Designing a minibinder for chorismate mutase

The target is chorismate mutase from Staphylococcus, in a sequence that may be only one domain of it.

Target sequence: MVTNDKINKYRERINLINLQILELLSSRGELAKKIGEEKRKLGLKVYDPKREEEIISQLLDQNRGPFDDEAIKDIFEEIFKASRDLQKK

Starting binder sequence: SAPLTGAQQRAKDRVRALAEEALALARVRIAEAKGAGDEDGEAKYRLMFDIVDQFGRQAQEEPDPEIGEPVFQRLEPLFRYLIRKLKQ

Modelled complex:
């Protein structure tokens, strides 16, 4: 019998994984801010679609599920959008 | 790269100490869960161990203080939270 106890135990582990994801995104964001600083010094534009396509291609080459390629692409596109906003500040 | 300020070094030291405490507590909880046959508890405590070990090591090894200092500021409350969970 599957009980609320099992669901709660899985949710506890997912909550910890969410904290890992958040810290990884935050650390990635710090690097994005540093990249934005360097781009401003050089007069470069923040948006680099060729670079973003290269990153997605590399990630999809490594994707072993359970999310399909379209889901991974969608997730990282949102990460890139947020990262571009950090670089503009 | 610039050397750490006194405040930056103190934050780095606090995070190191919190990581050491959290890892020691997690080892105890893992052993207790394993001995009790509590597979879900063991998986949870091992995940807490891995979080502290991974991020603690990365932060201590970061060569750029402008990148490292924000990490220490975020890790301090995270590790205090995990220590509280481990003491429950």
């Amino acid at each position: 019998m599957v009980t609320n106890d099992k669901i709660n135990k899985y949710r506890e582990r997912i909550n910890l994984i969410n904290l890992q994801i958040l810290e990884l995104l935050s650390s990635r964001g710090e690097l994005a801010k540093k990249i934005g600083e360097e781009k401003r010094k050089l007069g470069l534009k923040v948006y680099d679609p060729k670079r973003e396509e290269e990153i997605i291609s590399q990630l999809l080459d490594q994707n072993r599920g359970p999310f399909d390629d379209e889901a991974i692409k969608d997730i990282f596109e949102e990460i890139f959008k947020a990262s571009r906003d950090l670089q503009k500040k | 790269s610039a050397p750490l300020t006194g405040a930056q070094q103190r934050a780095k030291d606090r995070v190191r100490a919190l990581a050491e405490e959290a890892l020691a507590l997690a080892r105890v909880r893992i052993a207790e869960a394993k001995g009790a046959g509590d597979e879900d508890g063991e998986a949870k405590y091992r995940l807490m161990f891995d979080i502290v070990d991974q991020f603690g090591r990365q932060a201590q090894e970061e060569p750029d203080p402008e990148i490292g200092e924000p990490v220490f500021q975020r890790l301090e409350p995270l590790f205090r939270y995990l220590i509280r969970k481990l003491k429950q």

Every structure and every outcome described here is computed; nobody has measured binding for any of these designs.

1. Suppose someone swapped in F55→N on the starting binder. Would that be an upgrade for binding? No, a downgrade, and a large one by prediction. F55 sits on the binder's helix 2, where its aromatic ring lies against the target's Q20, E23 and L24. With N55 the model no longer settles on a trustworthy placement, so there are no new contacts to read. A likely reason is that asparagine is smaller and polar, and cannot replace the greasy surface of the ring. The parent sequence keeps F55.

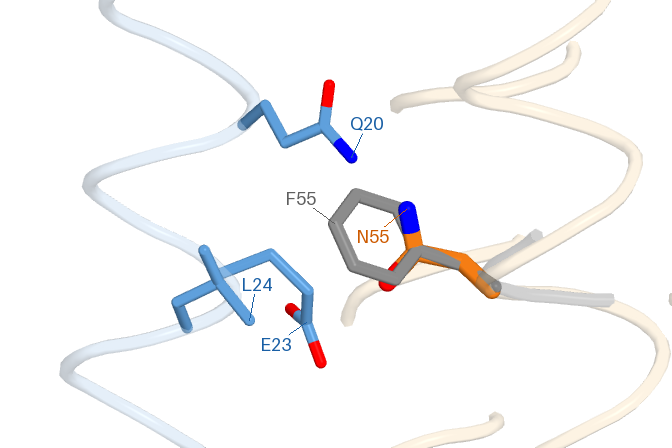
F55→N on the binder, with the target's Q20, E23 and L24; the old side chain is gray, the new one orange and the target's residues blue. Here and below, any dashes link polar atoms that lie close in one sampled model; some don't hold up in repeat predictions, and the text doesn't count them.

2. Is L78→F likely to be harmful to binding? Yes, likely harmful, with a large predicted loss. L78 is on the binder's helix 3 and packs against the target's L19. Phenylalanine is also hydrophobic, so greasiness alone cannot be the issue. The bulkier, flat ring may simply not suit a place that leucine fills, though the model gives no dependable pose in which to check. L78 stays in the parent sequence.

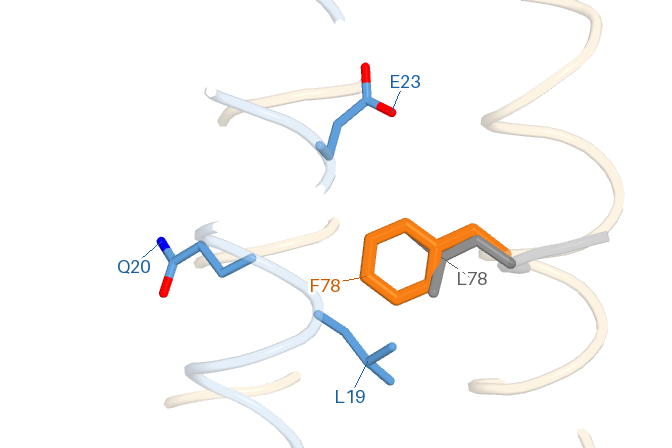
L78→F on the binder, with the target's L19, Q20 and E23.

3. What's the binding outcome of Q54→L? A reduction, predicted to be large. Q54 lies on helix 2, one position before F55, and makes only slight contact with the target's Q20 and L24. One might expect a greasy leucine to do more beside L24, yet the modelled complex loses its definition. Leucine gives up glutamine's polar group, which may matter next to the target's own polar Q20. The parent sequence is unchanged.

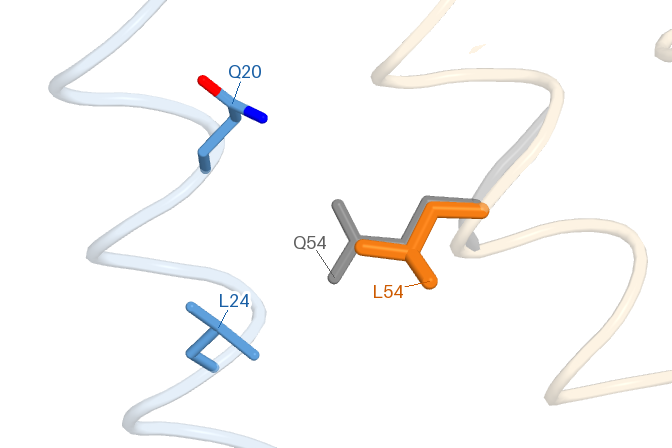
Q54→L on the binder, with the target's Q20 and L24.

4. Identify the impact of F55→H on the binding strength of this binder. Binding strength decreases, again by a large predicted margin. This is the helix 2 position from the first round, facing the target's Q20, E23 and L24. Histidine does keep an aromatic ring, but no reliable arrangement emerges with it in place. Its ring is smaller and more polar than phenylalanine's, so the inference from N55 still fits: this spot seems to need a large, nonpolar side chain. F55 remains.

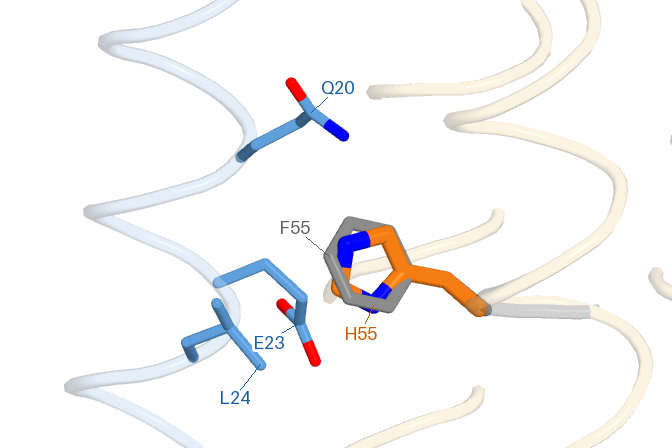
F55→H on the binder, laid onto the earlier design's pose, with the target's Q20, E23 and L24.

5. If we make I67→G, do we lose affinity? Yes, affinity falls, and the predicted drop is large. I67 is on helix 3 and rests against the target's L31. Glycine has no side chain beyond a hydrogen, so that hydrophobic contact has nothing to make it with. Glycine also tends to loosen helices, which may add to the harm. The model cannot place this variant with confidence, so the explanation stays an inference. The parent sequence keeps I67.

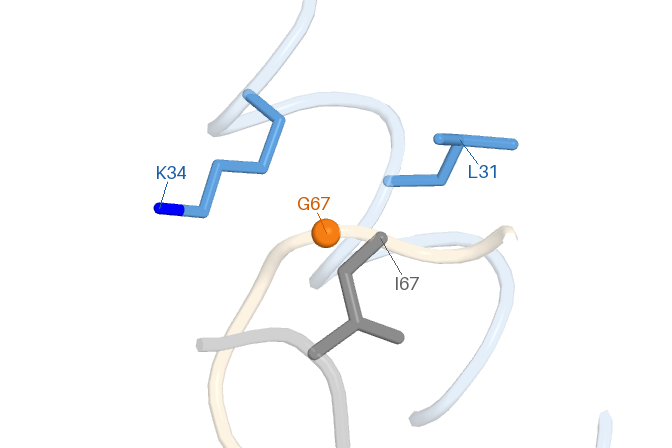
I67→G on the binder, with the target's L31 and K34.

6. Suppose someone swapped in V71→Q. Would that be an upgrade for binding? Yes, an upgrade, by prediction. V71 is on helix 3 and only grazes the target's E23 and S27. Q71 forms a hydrogen bond with E23 instead. In the same model the binder's K44 packs on the target's E12, and I67 reaches E30. A polar side chain plausibly suits these polar neighbours better than valine does. Q71 is carried forward into the new parent sequence.

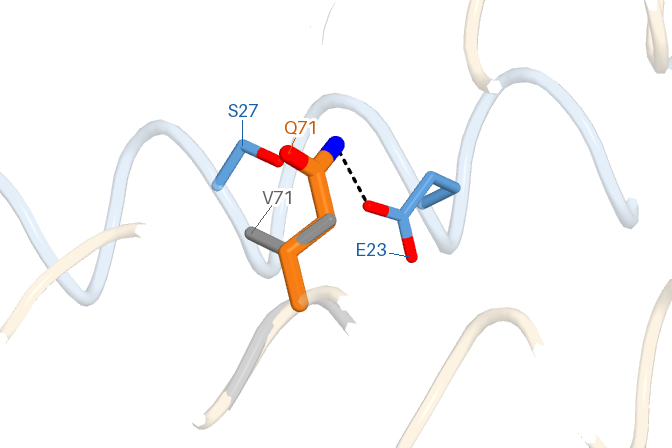
V71→Q on the binder, with the target's E23 and S27.

7. Is R74→I likely to be harmful to binding? Yes, likely harmful, with a large predicted loss. On helix 3, R74 is a busy residue: it forms salt bridges with the target's E23 and E30, packs on S26 and hydrogen-bonds to S27. Isoleucine carries no charge and cannot form any of those polar links. That probably accounts for the damage, although the variant's own pose is too uncertain to inspect. R74 stays.

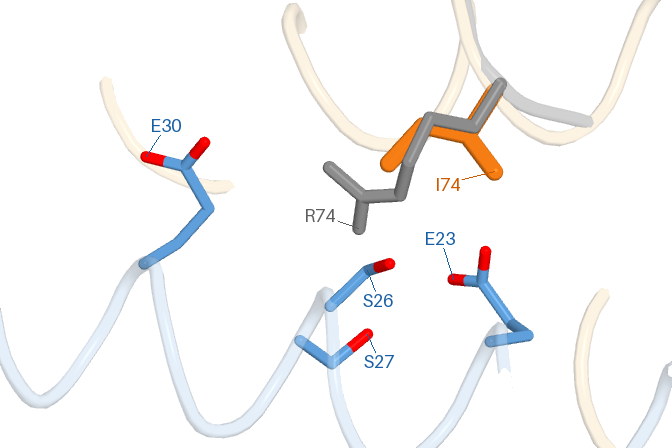
R74→I on the binder, laid onto the earlier design's pose, with the target's E23, S26, S27 and E30.

8. What's the binding outcome of E66→D? No meaningful shift is predicted. E66, on helix 3, makes a salt bridge with the target's K34 while sitting uncomfortably close to the like-charged E37. D66 keeps the salt bridge, also packs on K34, and is no longer listed near E37. Since the negative charge is preserved, a similar result is reasonable. The mutation is not carried forward, so the parent sequence still has E66.

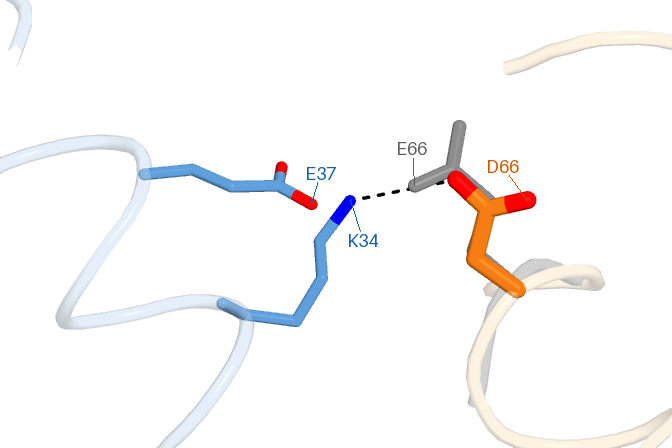
E66→D on the binder, with the target's K34 and E37.

9. Identify the impact of Q54→E on the binding strength of this binder. Binding strength decreases, with a large predicted effect. Glutamate is almost the same size as glutamine, but it loses even the light touch on the target's Q20 and L24. What it changes is charge. Taken with the leucine of round 3, the pattern suggests that this helix 2 position wants a side chain both polar and neutral. Q54 remains in the parent sequence.

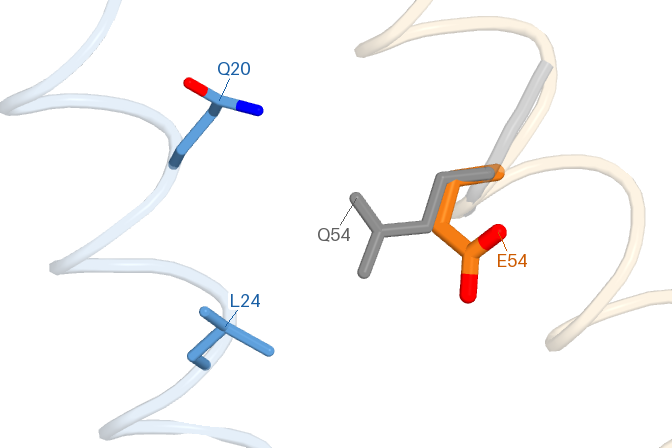
Q54→E on the binder, with the target's Q20 and L24.

10. If we make I67→V + P70→A + L75→I, do we lose affinity? No, we gain it, according to the prediction. All three positions are on helix 3, and each new side chain keeps its predecessor's contacts: V67 with the target's E30, L31 and K34, A70 with E30, and I75 with E23. Elsewhere, the binder's D64 gains a salt bridge with the target's K34, and Q71 adds a hydrogen bond to S27. Those gains may explain the improvement, but the three mutations came together, so none can be credited alone. All three enter the parent sequence.

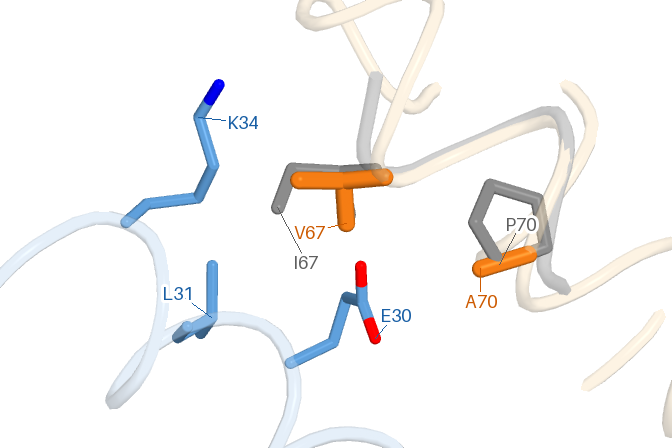
I67→V and P70→A on the binder, with the target's E30, L31 and K34.

11. Suppose someone swapped in L47→A. Would that be an upgrade for binding? No, a downgrade, and a large one in the computed ranking. L47 is on helix 2, packed against the target's L16 and I17. A47 keeps only a faint contact with L16 and none with I17. Alanine is hydrophobic too, but much smaller, so the likely cost is lost greasy contact. L47 stays.

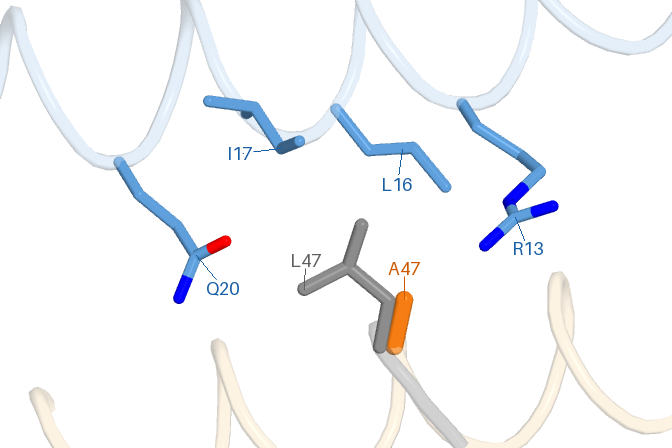
L47→A on the binder, with the target's R13, L16, I17 and Q20.

12. Is D40→M + E66→R + L78→F likely to be harmful to binding? Yes, likely harmful, with a large predicted loss. On helix 2, D40 gives up its salt bridge with the target's K6, and M40 packs on K9 and Y10 instead. On helix 3, E66 gives up its salt bridge with the target's K34, and R66 brings a like charge close to it. F78 still packs on L19, as L78 does. The binder's Q71 also loses its hydrogen bonds to E23 and S27. Losing opposite-charge pairs probably hurts, but the blame cannot be divided among the three. None is kept.

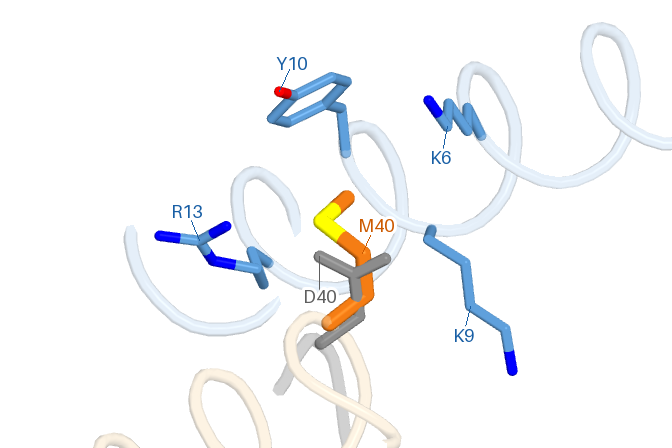
D40→M on the binder, with the target's K6, K9, Y10 and R13.

13. What's the binding outcome of R80→E? An improvement, by prediction. R80 is on helix 3 but has no lasting contact with the target, and neither does E80. The mutation reverses a charge, from positive to negative, yet the contacts offer no explanation for the gain. It is best taken as a result without a known cause. E80 joins the parent sequence.

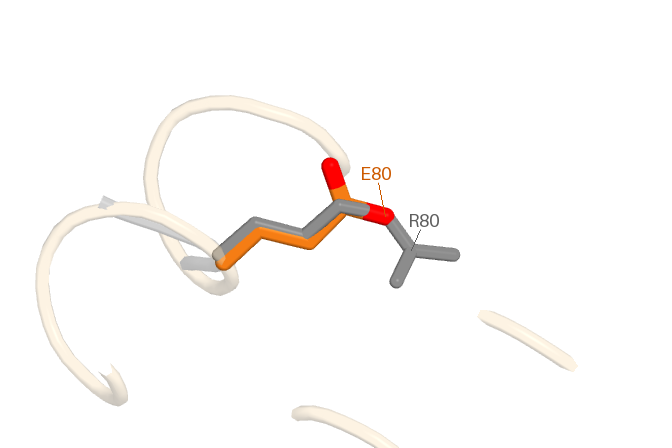
R80→E on the binder, with no target residue close enough to be drawn.

14. Identify the impact of P77→R on the binding strength of this binder. Binding strength decreases, by a plain rather than large predicted amount. P77 is on helix 3 and does not reach the target; R77 does not either. The swap trades a rigid, neutral residue for a long, positive one, but nothing at the interface shows why that should matter. P77 stays.

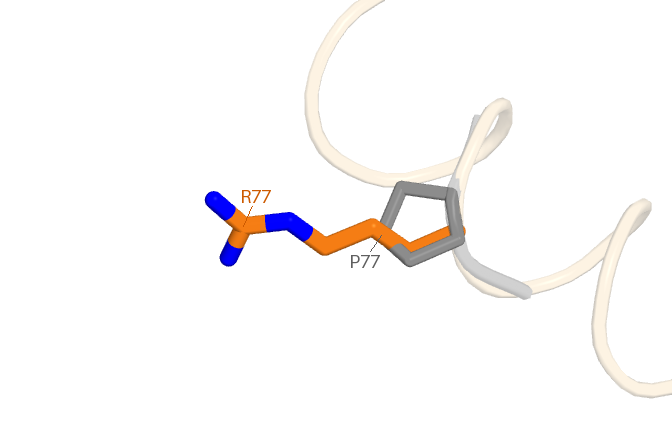
P77→R on the binder, with no target residue close enough to be drawn.

15. If we make Q88→R, do we lose affinity? No, affinity is kept, as far as the prediction can tell. Q88 is the binder's last residue, in a loop, and it has no steady contact with the target before or after the change. An added positive charge out here appears to go unnoticed. The parent sequence keeps Q88.

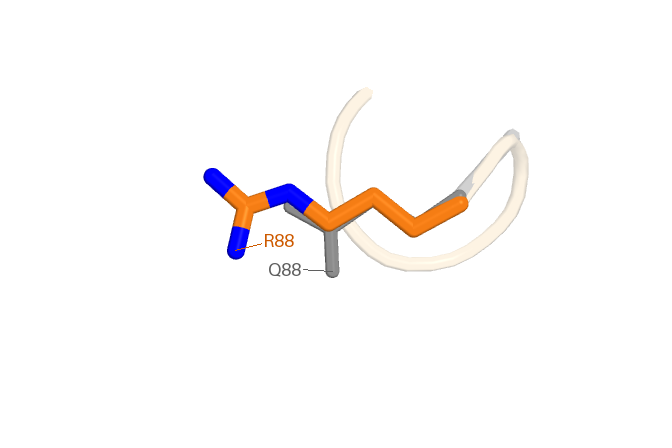
Q88→R on the binder, with no target residue close enough to be drawn.

16. Suppose someone swapped in D40→L. Would that be an upgrade for binding? No, a downgrade, of plain size in the prediction. D40 holds a salt bridge with the target's K6 and packs on K9. L40 touches more residues, packing on K6, K9 and Y10, but it has no charge to pair with K6. The binder's Q54 also loses a hydrogen bond to Q20. The likely lesson is that extra packing does not repay the lost charge pair. D40 remains.

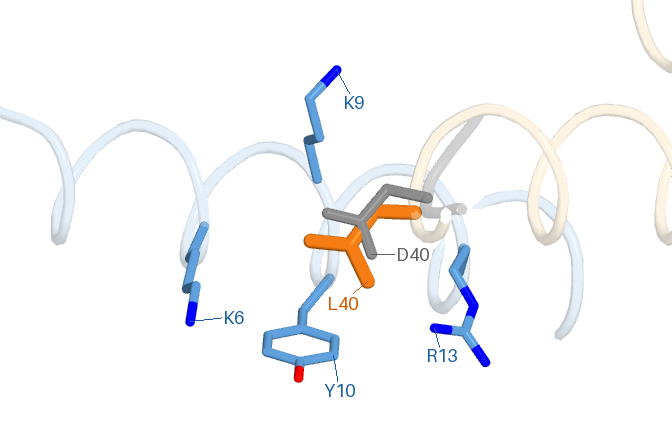
D40→L on the binder, with the target's K6, K9, Y10 and R13.

17. Is R57→Q likely to be harmful to binding? No, likely neutral. R57 is on helix 2, two positions past F55, but unlike F55 it makes no steady contact with the target. Q57 makes none either. Removing a positive charge here seems to cost nothing and gain nothing, which fits a side chain outside the interface. R57 stays in the parent sequence.

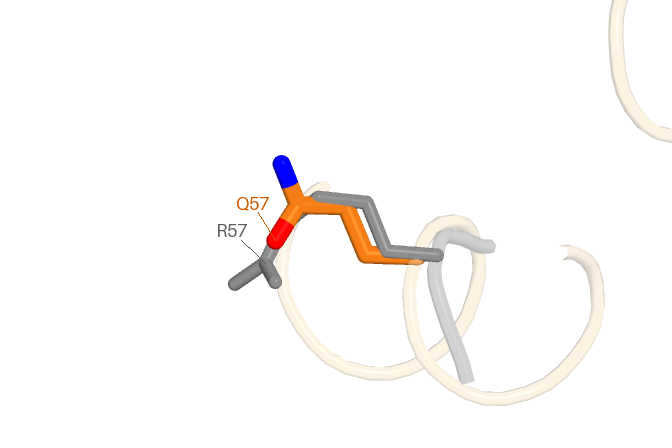
R57→Q on the binder, with no target residue close enough to be drawn.

18. What's the binding outcome of K34→R + F72→R + K85→L, all on the binder? A reduction, of plain predicted size. The binder's K34 is on helix 1, while F72 and K85 are on helix 3. None of the three has a steady contact with the target, before or after. The contacts therefore do not explain the loss, and because the mutations arrive together, no single one can be blamed. None is carried forward.

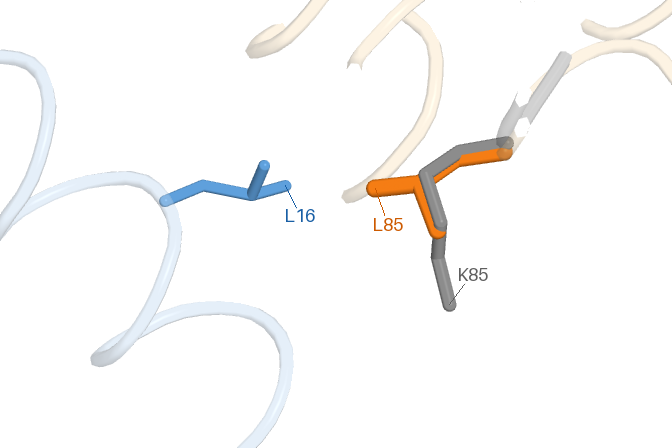
K85→L on the binder, with the target's L16.

The best design overall is therefore the parent sequence left by round 13, carrying V71→Q, I67→V, P70→A, L75→I and R80→E. It is predicted to be far better than the starting binder.

Final binder sequence: SAPLTGAQQRAKDRVRALAEEALALARVRIAEAKGAGDEDGEAKYRLMFDIVDQFGRQAQEEPDPEVGEAQFQRIEPLFEYLIRKLKQ

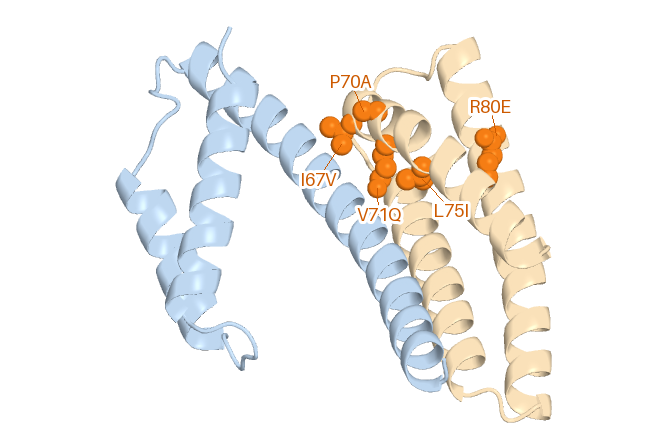
The whole final complex, with the target in pale blue, the binder in pale orange, and the side chains that differ from the start shown as orange spheres.

What does this target want from a binder? The predictions favor two helices that combine greasy contacts with well-matched charges. On helix 2, L47 faces the target's L16 and I17, and F55 faces Q20, E23 and L24. Both seem to need large hydrophobic side chains, since alanine fails at 47 and the smaller, more polar asparagine and histidine fail at 55. On helix 3, position 67 favors a branched hydrophobic residue: glycine does badly, while valine is accepted within a winning trio. Leucine is the safer choice at 78, where phenylalanine fails alone and again in a group. M48, I51 and Y81 also pack on the target, but no round tests them.

Charge should answer charge. The predictions favor a negative residue at 40 for the target's K6, a negative one at 66 for its K34, and arginine at 74 for its E23, with S27 close by. The evidence against a positive residue at 66 comes only from a group of mutations, so it is weaker. Neutral glutamine suits 54 and 71, beside the target's Q20 and its E23 and S27 respectively.

What is best avoided is trimming the greasy contacts, trading a charge pair for extra packing, or placing a charge at 54. Away from the interface, caution is wise: changes at 57 and 88 look neutral, yet those at 77 and 80 shift the prediction for reasons the contacts do not reveal.